Changes to a minibinder for a halobacterial tail assembly chaperone

A lone phenylalanine was the only aromatic residue in the site, among acidic helices and a long polar loop. The target was a tail assembly chaperone from Halobacteria, possibly a single domain of it, and the binder had 73 residues. Every structure and effect on binding here came from a prediction model, not from measurement.

Target sequence: MSDDTDMTDDVDEQQTATWADVKEQENKKRQATKSFVLEYPNGLEAVFEYEMVENLGEIARRHTSERPTRTGQEPQRDMTEDDEWAFAADLFREAIVGAPDGFKPTEKEIREGLTKPVVDEMIEAISNFSTMDEETFIKFR

Starting binder: SFRTFLRVFANVTVFREGDASISVVRNSVEEAVAEPDPKTRKLLLRLFQNYLKYSENEEAKAAYREGIRRLQQ

Predicted complex (target, then binder):
Amino acid sequence: MSDDTDMTDDVDEQQTATWADVKEQENKKRQATKSFVLEYPNGLEAVFEYEMVENLGEIARRHTSERPTRTGQEPQRDMTEDDEWAFAADLFREAIVGAPDGFKPTEKEIREGLTKPVVDEMIEAISNFSTMDEETFIKFR
Amino acid sequence: SFRTFLRVFANVTVFREGDASISVVRNSVEEAVAEPDPKTRKLLLRLFQNYLKYSENEEAKAAYREGIRRLQQ
């Protein structure tokens, strides 16, 4: 039987985080899912499963346009009601990993299939999940 | 509404990328502070806190600090 030096070296490497360990833990956050559940009066349930979205700012920017100006004021980016639906479609396409059979994350399907309050709640849930980082900091402290 | 958050996010992102001046950030702060929905205000607060942490632009940092102070009132 070998000395405990060999066993200690292996255990010491496993006792502290390697870069591979860090990458594994960060990948678990990227792959972590949450569920958004719709319950209907007849007992029917619709379940959407979603992941965090790391490019939320890019998706938001994509669905804005510069507001025209005439007086040398720098244009602000604006988002129309149509842009909000297009944003929801892109967000759901990026975030949703499980959905009822037949769901397609297109603007048409979302507008025709879900009420605006439900869409807003889903956007909020995904956005909150994508911007929360407090639990990770707690674990490392 | 989330549209306020999305507009502010887009404009601050464009500024950070060098495609807009400080006036865009200041206008975005004013829009953010005017948002009445508490859930949206919480997202806006977090956005400004994150951008304050990572910004090296002193004018932008001042704007984010002011936005944070007013959103917390």

The binder's first helix ran across target Leu56, Arg61, Met79, Phe87 and Ile123. Its second met loop residues Glu74 and Gln76 of the target, and its third reached Glu124, Thr131 and Met132. Each candidate was compared with the parent, the best design at that point.

The model suggested that Ser23His with Ser28Lys, both in the second helix, lowered affinity. Ser23 had hydrogen-bonded to target Glu74, and Ser28 had grazed Gln76. Neither replacement could be placed with confidence, so the contacts offered no explanation, and the parent stayed.

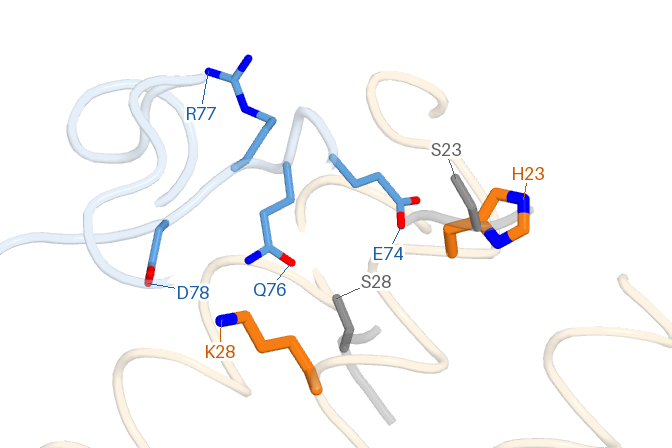
Ser23His and Ser28Lys near target Glu74, Gln76, Arg77 and Asp78, with old side chains gray, new ones orange and target residues blue. In every panel, a dashed line is a polar contact in that particular model; the text goes by what most predictions agree on, which may be fewer bonds.

Phe9Leu, in the first helix, was predicted to make the binder hold the target far better. Leucine kept the phenylalanine's packing against target Leu56 and Gly57 and added Ala60, while binder Asp19 and Leu43 gained contact with target Arg61 and Asn128. A compact, branched side chain probably fitted this shallow patch more closely than a ring. This candidate became the parent.

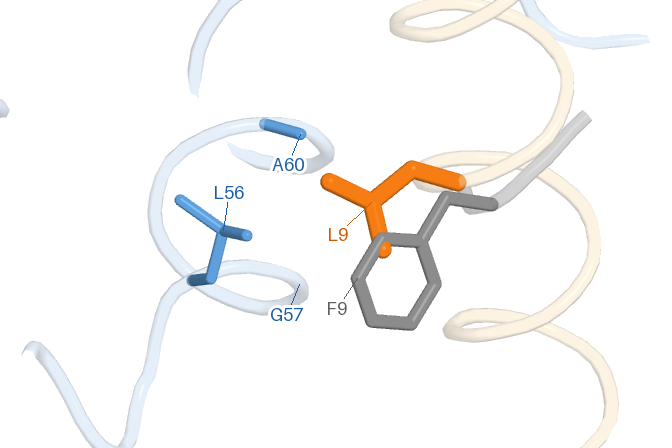
Phe9Leu beside target Leu56, Gly57 and Ala60.

For Glu17Asp, in the same helix, computed affinity was about flat. The shorter acid kept the salt bridge to target Arg61, suggesting that either length could supply the charge. Glu17 was retained.

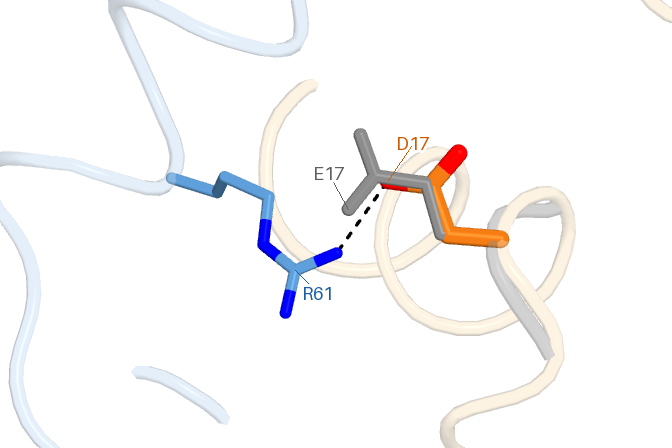
Glu17Asp beside target Arg61.

With Ala20Leu, in the loop after the first helix, the modelled interaction suffered badly. Alanine had just brushed target Glu74, and leucine only skimmed Glu66 and Pro75. Binder Arg3, Phe5 and Asp19 lost their packing on target Met79, Ser127 and Arg61, respectively, so the added bulk may have shifted the binder. The change was dropped.

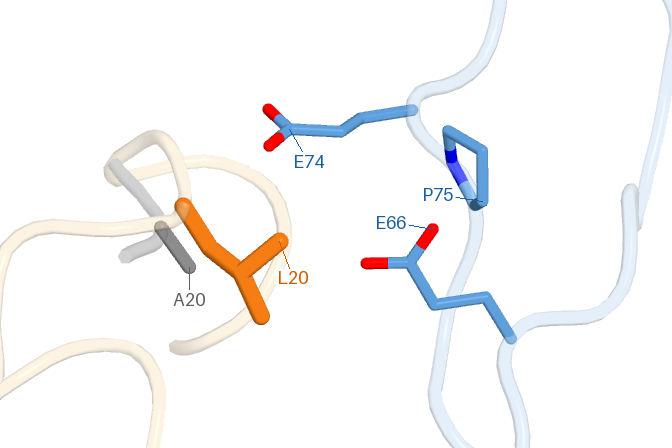
Ala20Leu near target Glu66, Glu74 and Pro75.

Ala20Phe, the model suggested, left affinity lower than the parent's. Unlike alanine, the ring lay against target Pro75, Gln76 and Arg77. However, binder Ser23 and Val24 lost their hold on target Glu74, and binder Asp19 again left Arg61. The new packing apparently came at its neighbours' expense, and Ala20 stayed.

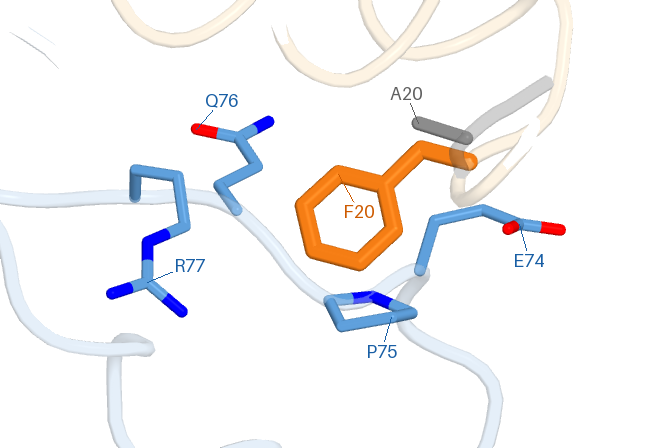
Ala20Phe near target Glu74, Pro75, Gln76 and Arg77.

Arg7Lys in the first helix and Asn27Arg in the second together gave better predicted binding. Arg7 had only rested on target Asp78, whereas lysine formed a salt bridge with it and reached Met79, despite the like charge of Arg67 nearby. Arg27 still lay against target Gln76 but exchanged the asparagine's hydrogen bond there for one to the Glu74 backbone. Binder Val24 and Ser28 gained hydrogen bonds to Gln76. Both changes were carried forward, with their separate contributions unresolved.

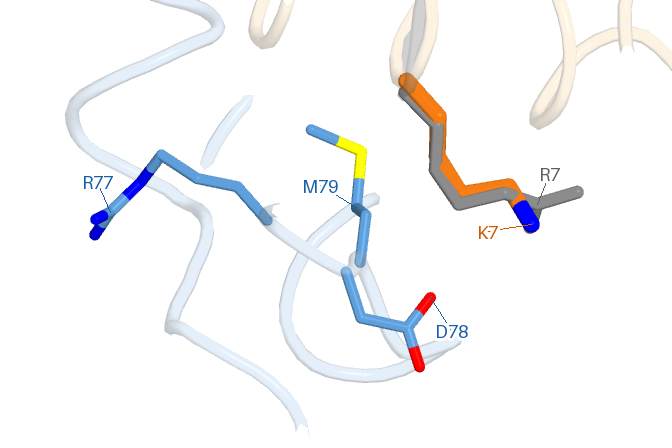
Arg7Lys beside target Arg77, Asp78 and Met79.

Arg16Phe, in the first helix, sent computed affinity down. Arginine had made no lasting contact, and phenylalanine leaned on target Arg141. Binder Lys53 gained a salt bridge to target Glu134, but binder Lys39 and Leu43 lost contacts with Glu124, and binder Asn11 lost its packing on Gln76. Those distant losses had no obvious local cause, and the parent stood.

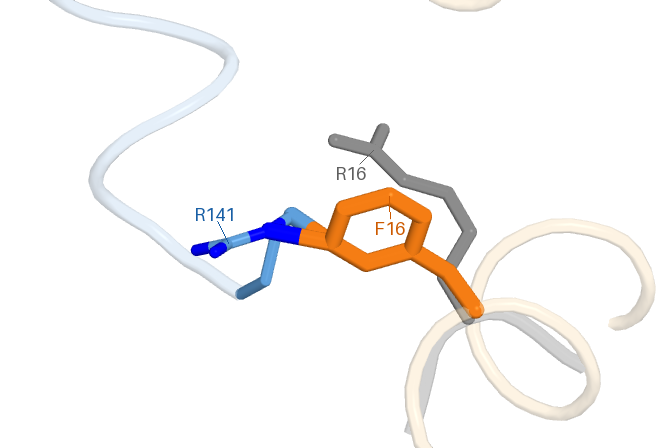
Arg16Phe beside target Arg141.

When Arg27Gln was paired with Glu31Leu in the second helix, the predicted interaction weakened greatly. Glutamine hydrogen-bonded to target Gln76 instead of the Glu74 backbone, and binder Val24 and Ser28 lost contacts with Gln76. Neither residue at position 31 touched the target steadily. A looser grip on the loop was the plausible cause, though an indirect effect of Leu31 could not be excluded. Neither change was kept.

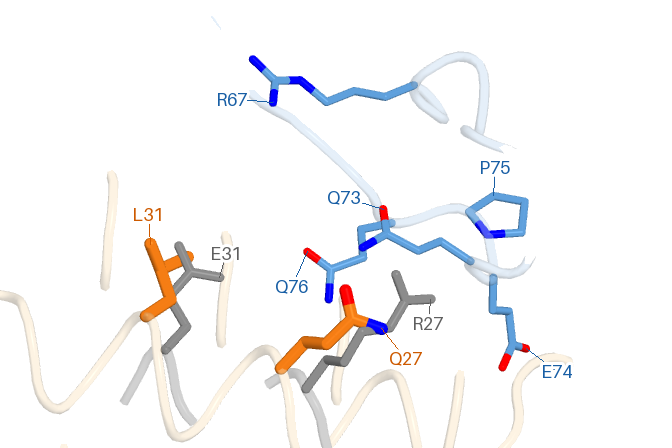
Arg27Gln and Glu31Leu with target Arg67, Gln73, Glu74, Pro75 and Gln76.

The model indicated that Lys7Arg with Ser21Asp left affinity lower than before. Restoring arginine removed the salt bridge to target Asp78 and the packing on Met79. In the binder's loop, aspartate replaced the serine's hydrogen bonds to target Glu74 with a like charge beside it, and binder Ser23 lost its bond to Glu74 too. Either change could have been responsible, and both were discarded.

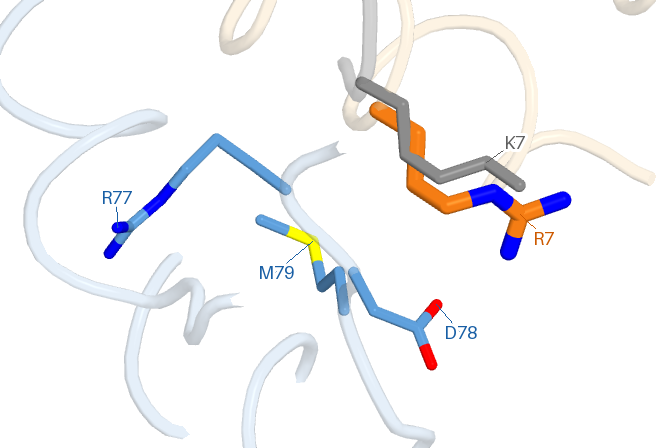
Lys7Arg beside target Arg77, Asp78 and Met79.

Phe2Leu, at the start of the first helix, made the binder bind better in the prediction. Phenylalanine had lain against target Ile123 and Glu124, while leucine met Ile123 and Asp120. With no other contacts changing, a closer fit around Ile123 was the likely reason. This candidate became the parent.

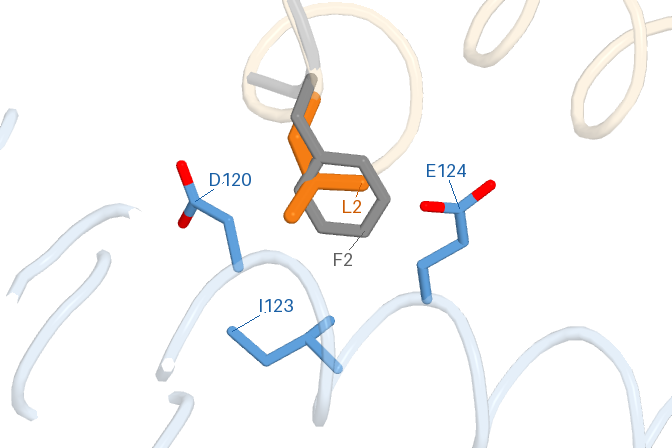
Phe2Leu beside target Asp120, Ile123 and Glu124.

On this parent, Arg16Phe left computed affinity roughly level. The ring again reached target Arg141, where arginine had found no partner. Binder Tyr51 gained packing on target Phe137, while binder Lys39 traded its Glu124 salt bridge for simple contact. Having brought no benefit on either parent, the change was set aside.

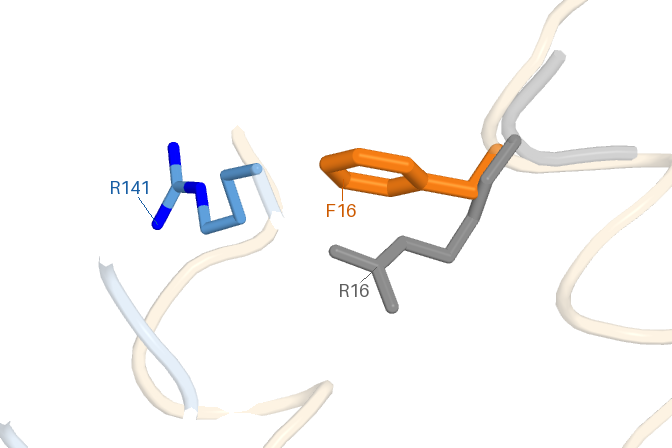
Arg16Phe next to target Arg141.

With Ala20Glu, the modelled interaction suffered. Where alanine had made only glancing contact, glutamate put a negative charge near target Glu66 and Glu74. Repulsion probably contributed, but all three larger residues tried here cost binder Asp19 its packing on target Arg61, which suggested that the loop also needed a small side chain. Alanine remained.

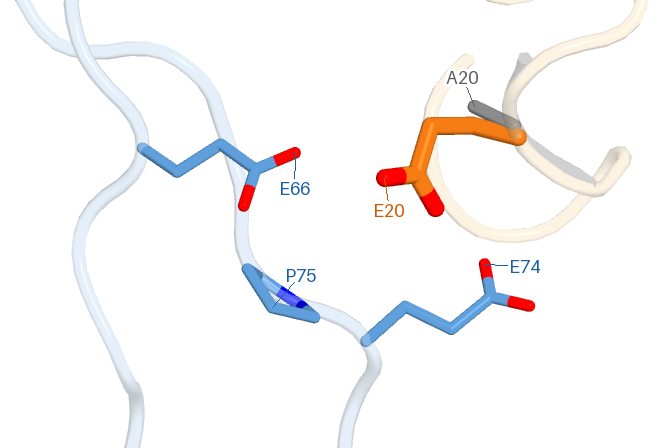
Ala20Glu near target Glu66, Glu74 and Pro75.

The model suggested that Arg46Gln, in the third helix, left affinity about where it was. Glutamine kept the hydrogen bond to target Asn128 and replaced packing on Met132 with packing and hydrogen bonds at Thr131. The positive charge seemed dispensable, but Arg46 stayed.

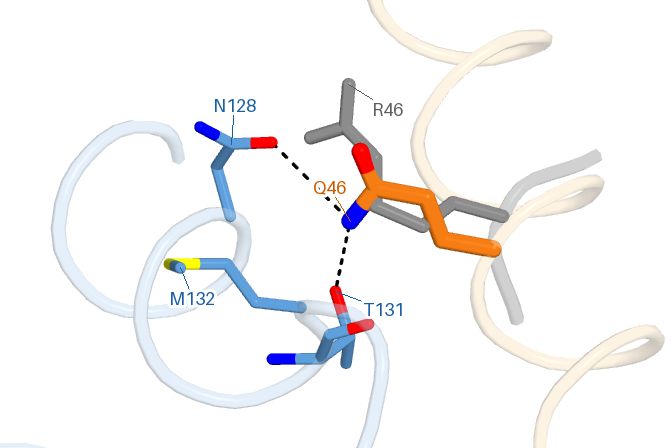
Arg46Gln beside target Asn128, Thr131 and Met132.

Val14Ala, in the first helix, was expected to make the binder bind much as before. Valine had touched target Arg61 and Arg77, and alanine kept only Arg61. Binder Ser28 also lost its hydrogen bond to target Gln76. Neither lost contact appeared essential, and the parent was unchanged.

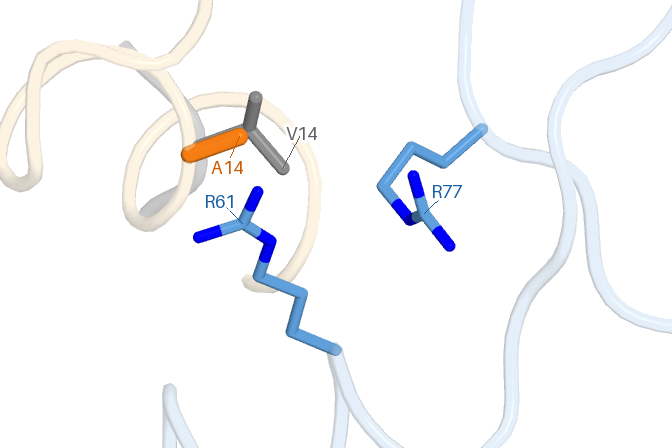
Val14Ala beside target Arg61 and Arg77.

For Ala34Asn, in the second helix, predicted affinity was essentially flat. Neither side chain made steady contact with the target, consistent with a position outside the interface. The change was not adopted.

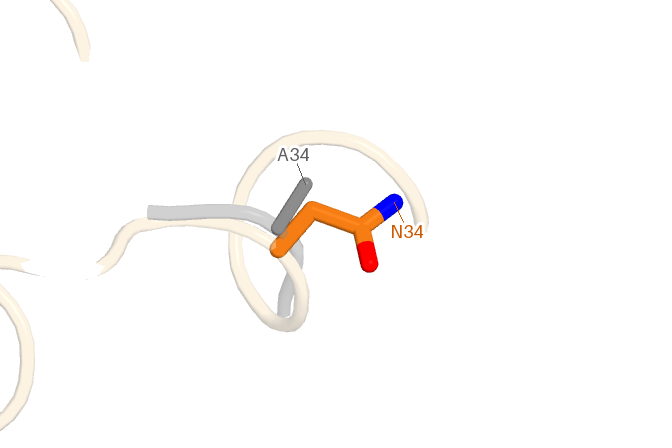
Ala34Asn, with no target residue close enough to be drawn.

With Leu9His and Arg16Phe together, the computed interaction weakened. Histidine kept target Leu56 and Gly57 but lost Ala60, and binder Asp19 and Leu43 lost their packing on target Arg61 and Glu124. Phe16 once more lay on target Arg141. Since Arg16Phe alone had been neutral on this parent, histidine was the likelier cause, perhaps because a polar ring suited the nonpolar patch poorly. Both changes were dropped.

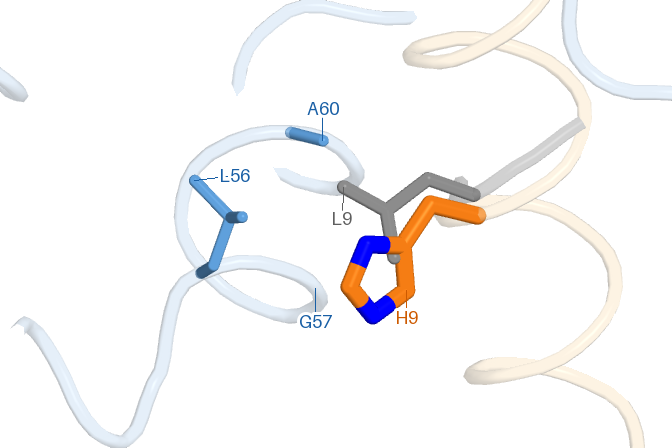
Leu9His beside target Leu56, Gly57 and Ala60.

The best design carried Phe2Leu, Arg7Lys, Phe9Leu and Asn27Arg. It was predicted to bind far better than the starting binder, and its interface was modelled with confidence.

Final binder: SLRTFLKVLANVTVFREGDASISVVRRSVEEAVAEPDPKTRKLLLRLFQNYLKYSENEEAKAAYREGIRRLQQ

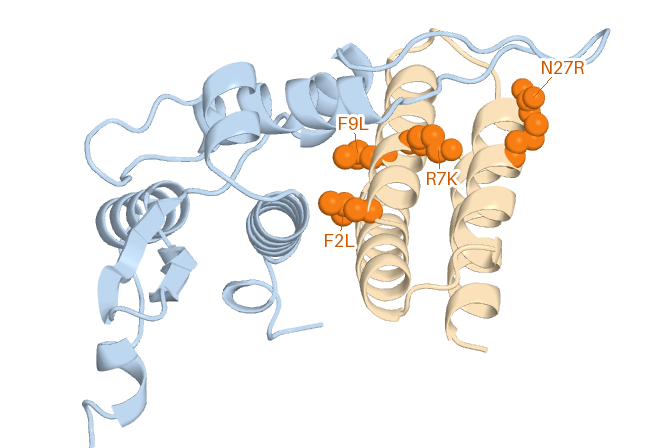
The whole final complex, with the target pale blue, the binder pale orange and the side chains that differ from the start as orange spheres.

The predictions favored leucine over phenylalanine at two binder positions: 9, against target Leu56, Gly57 and Ala60, and, by a smaller margin, 2, against Ile123. Between them, binder Leu6 covered target Met79 and Phe87 but was never varied. Along the target's polar loop, the favored combination was Lys7 paired with Asp78, Arg27 reaching the Glu74 backbone, and serines at 21, 23 and 28 hydrogen-bonding to Glu74 and Gln76, although these were only tested in paired changes.

Either acid served at binder position 17 opposite target Arg61, and positions 14, 34 and 46 tolerated the one substitute each was given. The predictions weighed against enlarging binder Ala20, placing acids near target Glu74 and, less certainly, putting histidine at binder position 9. Reaching for target Arg141 with a ring at binder position 16 brought no predicted gain.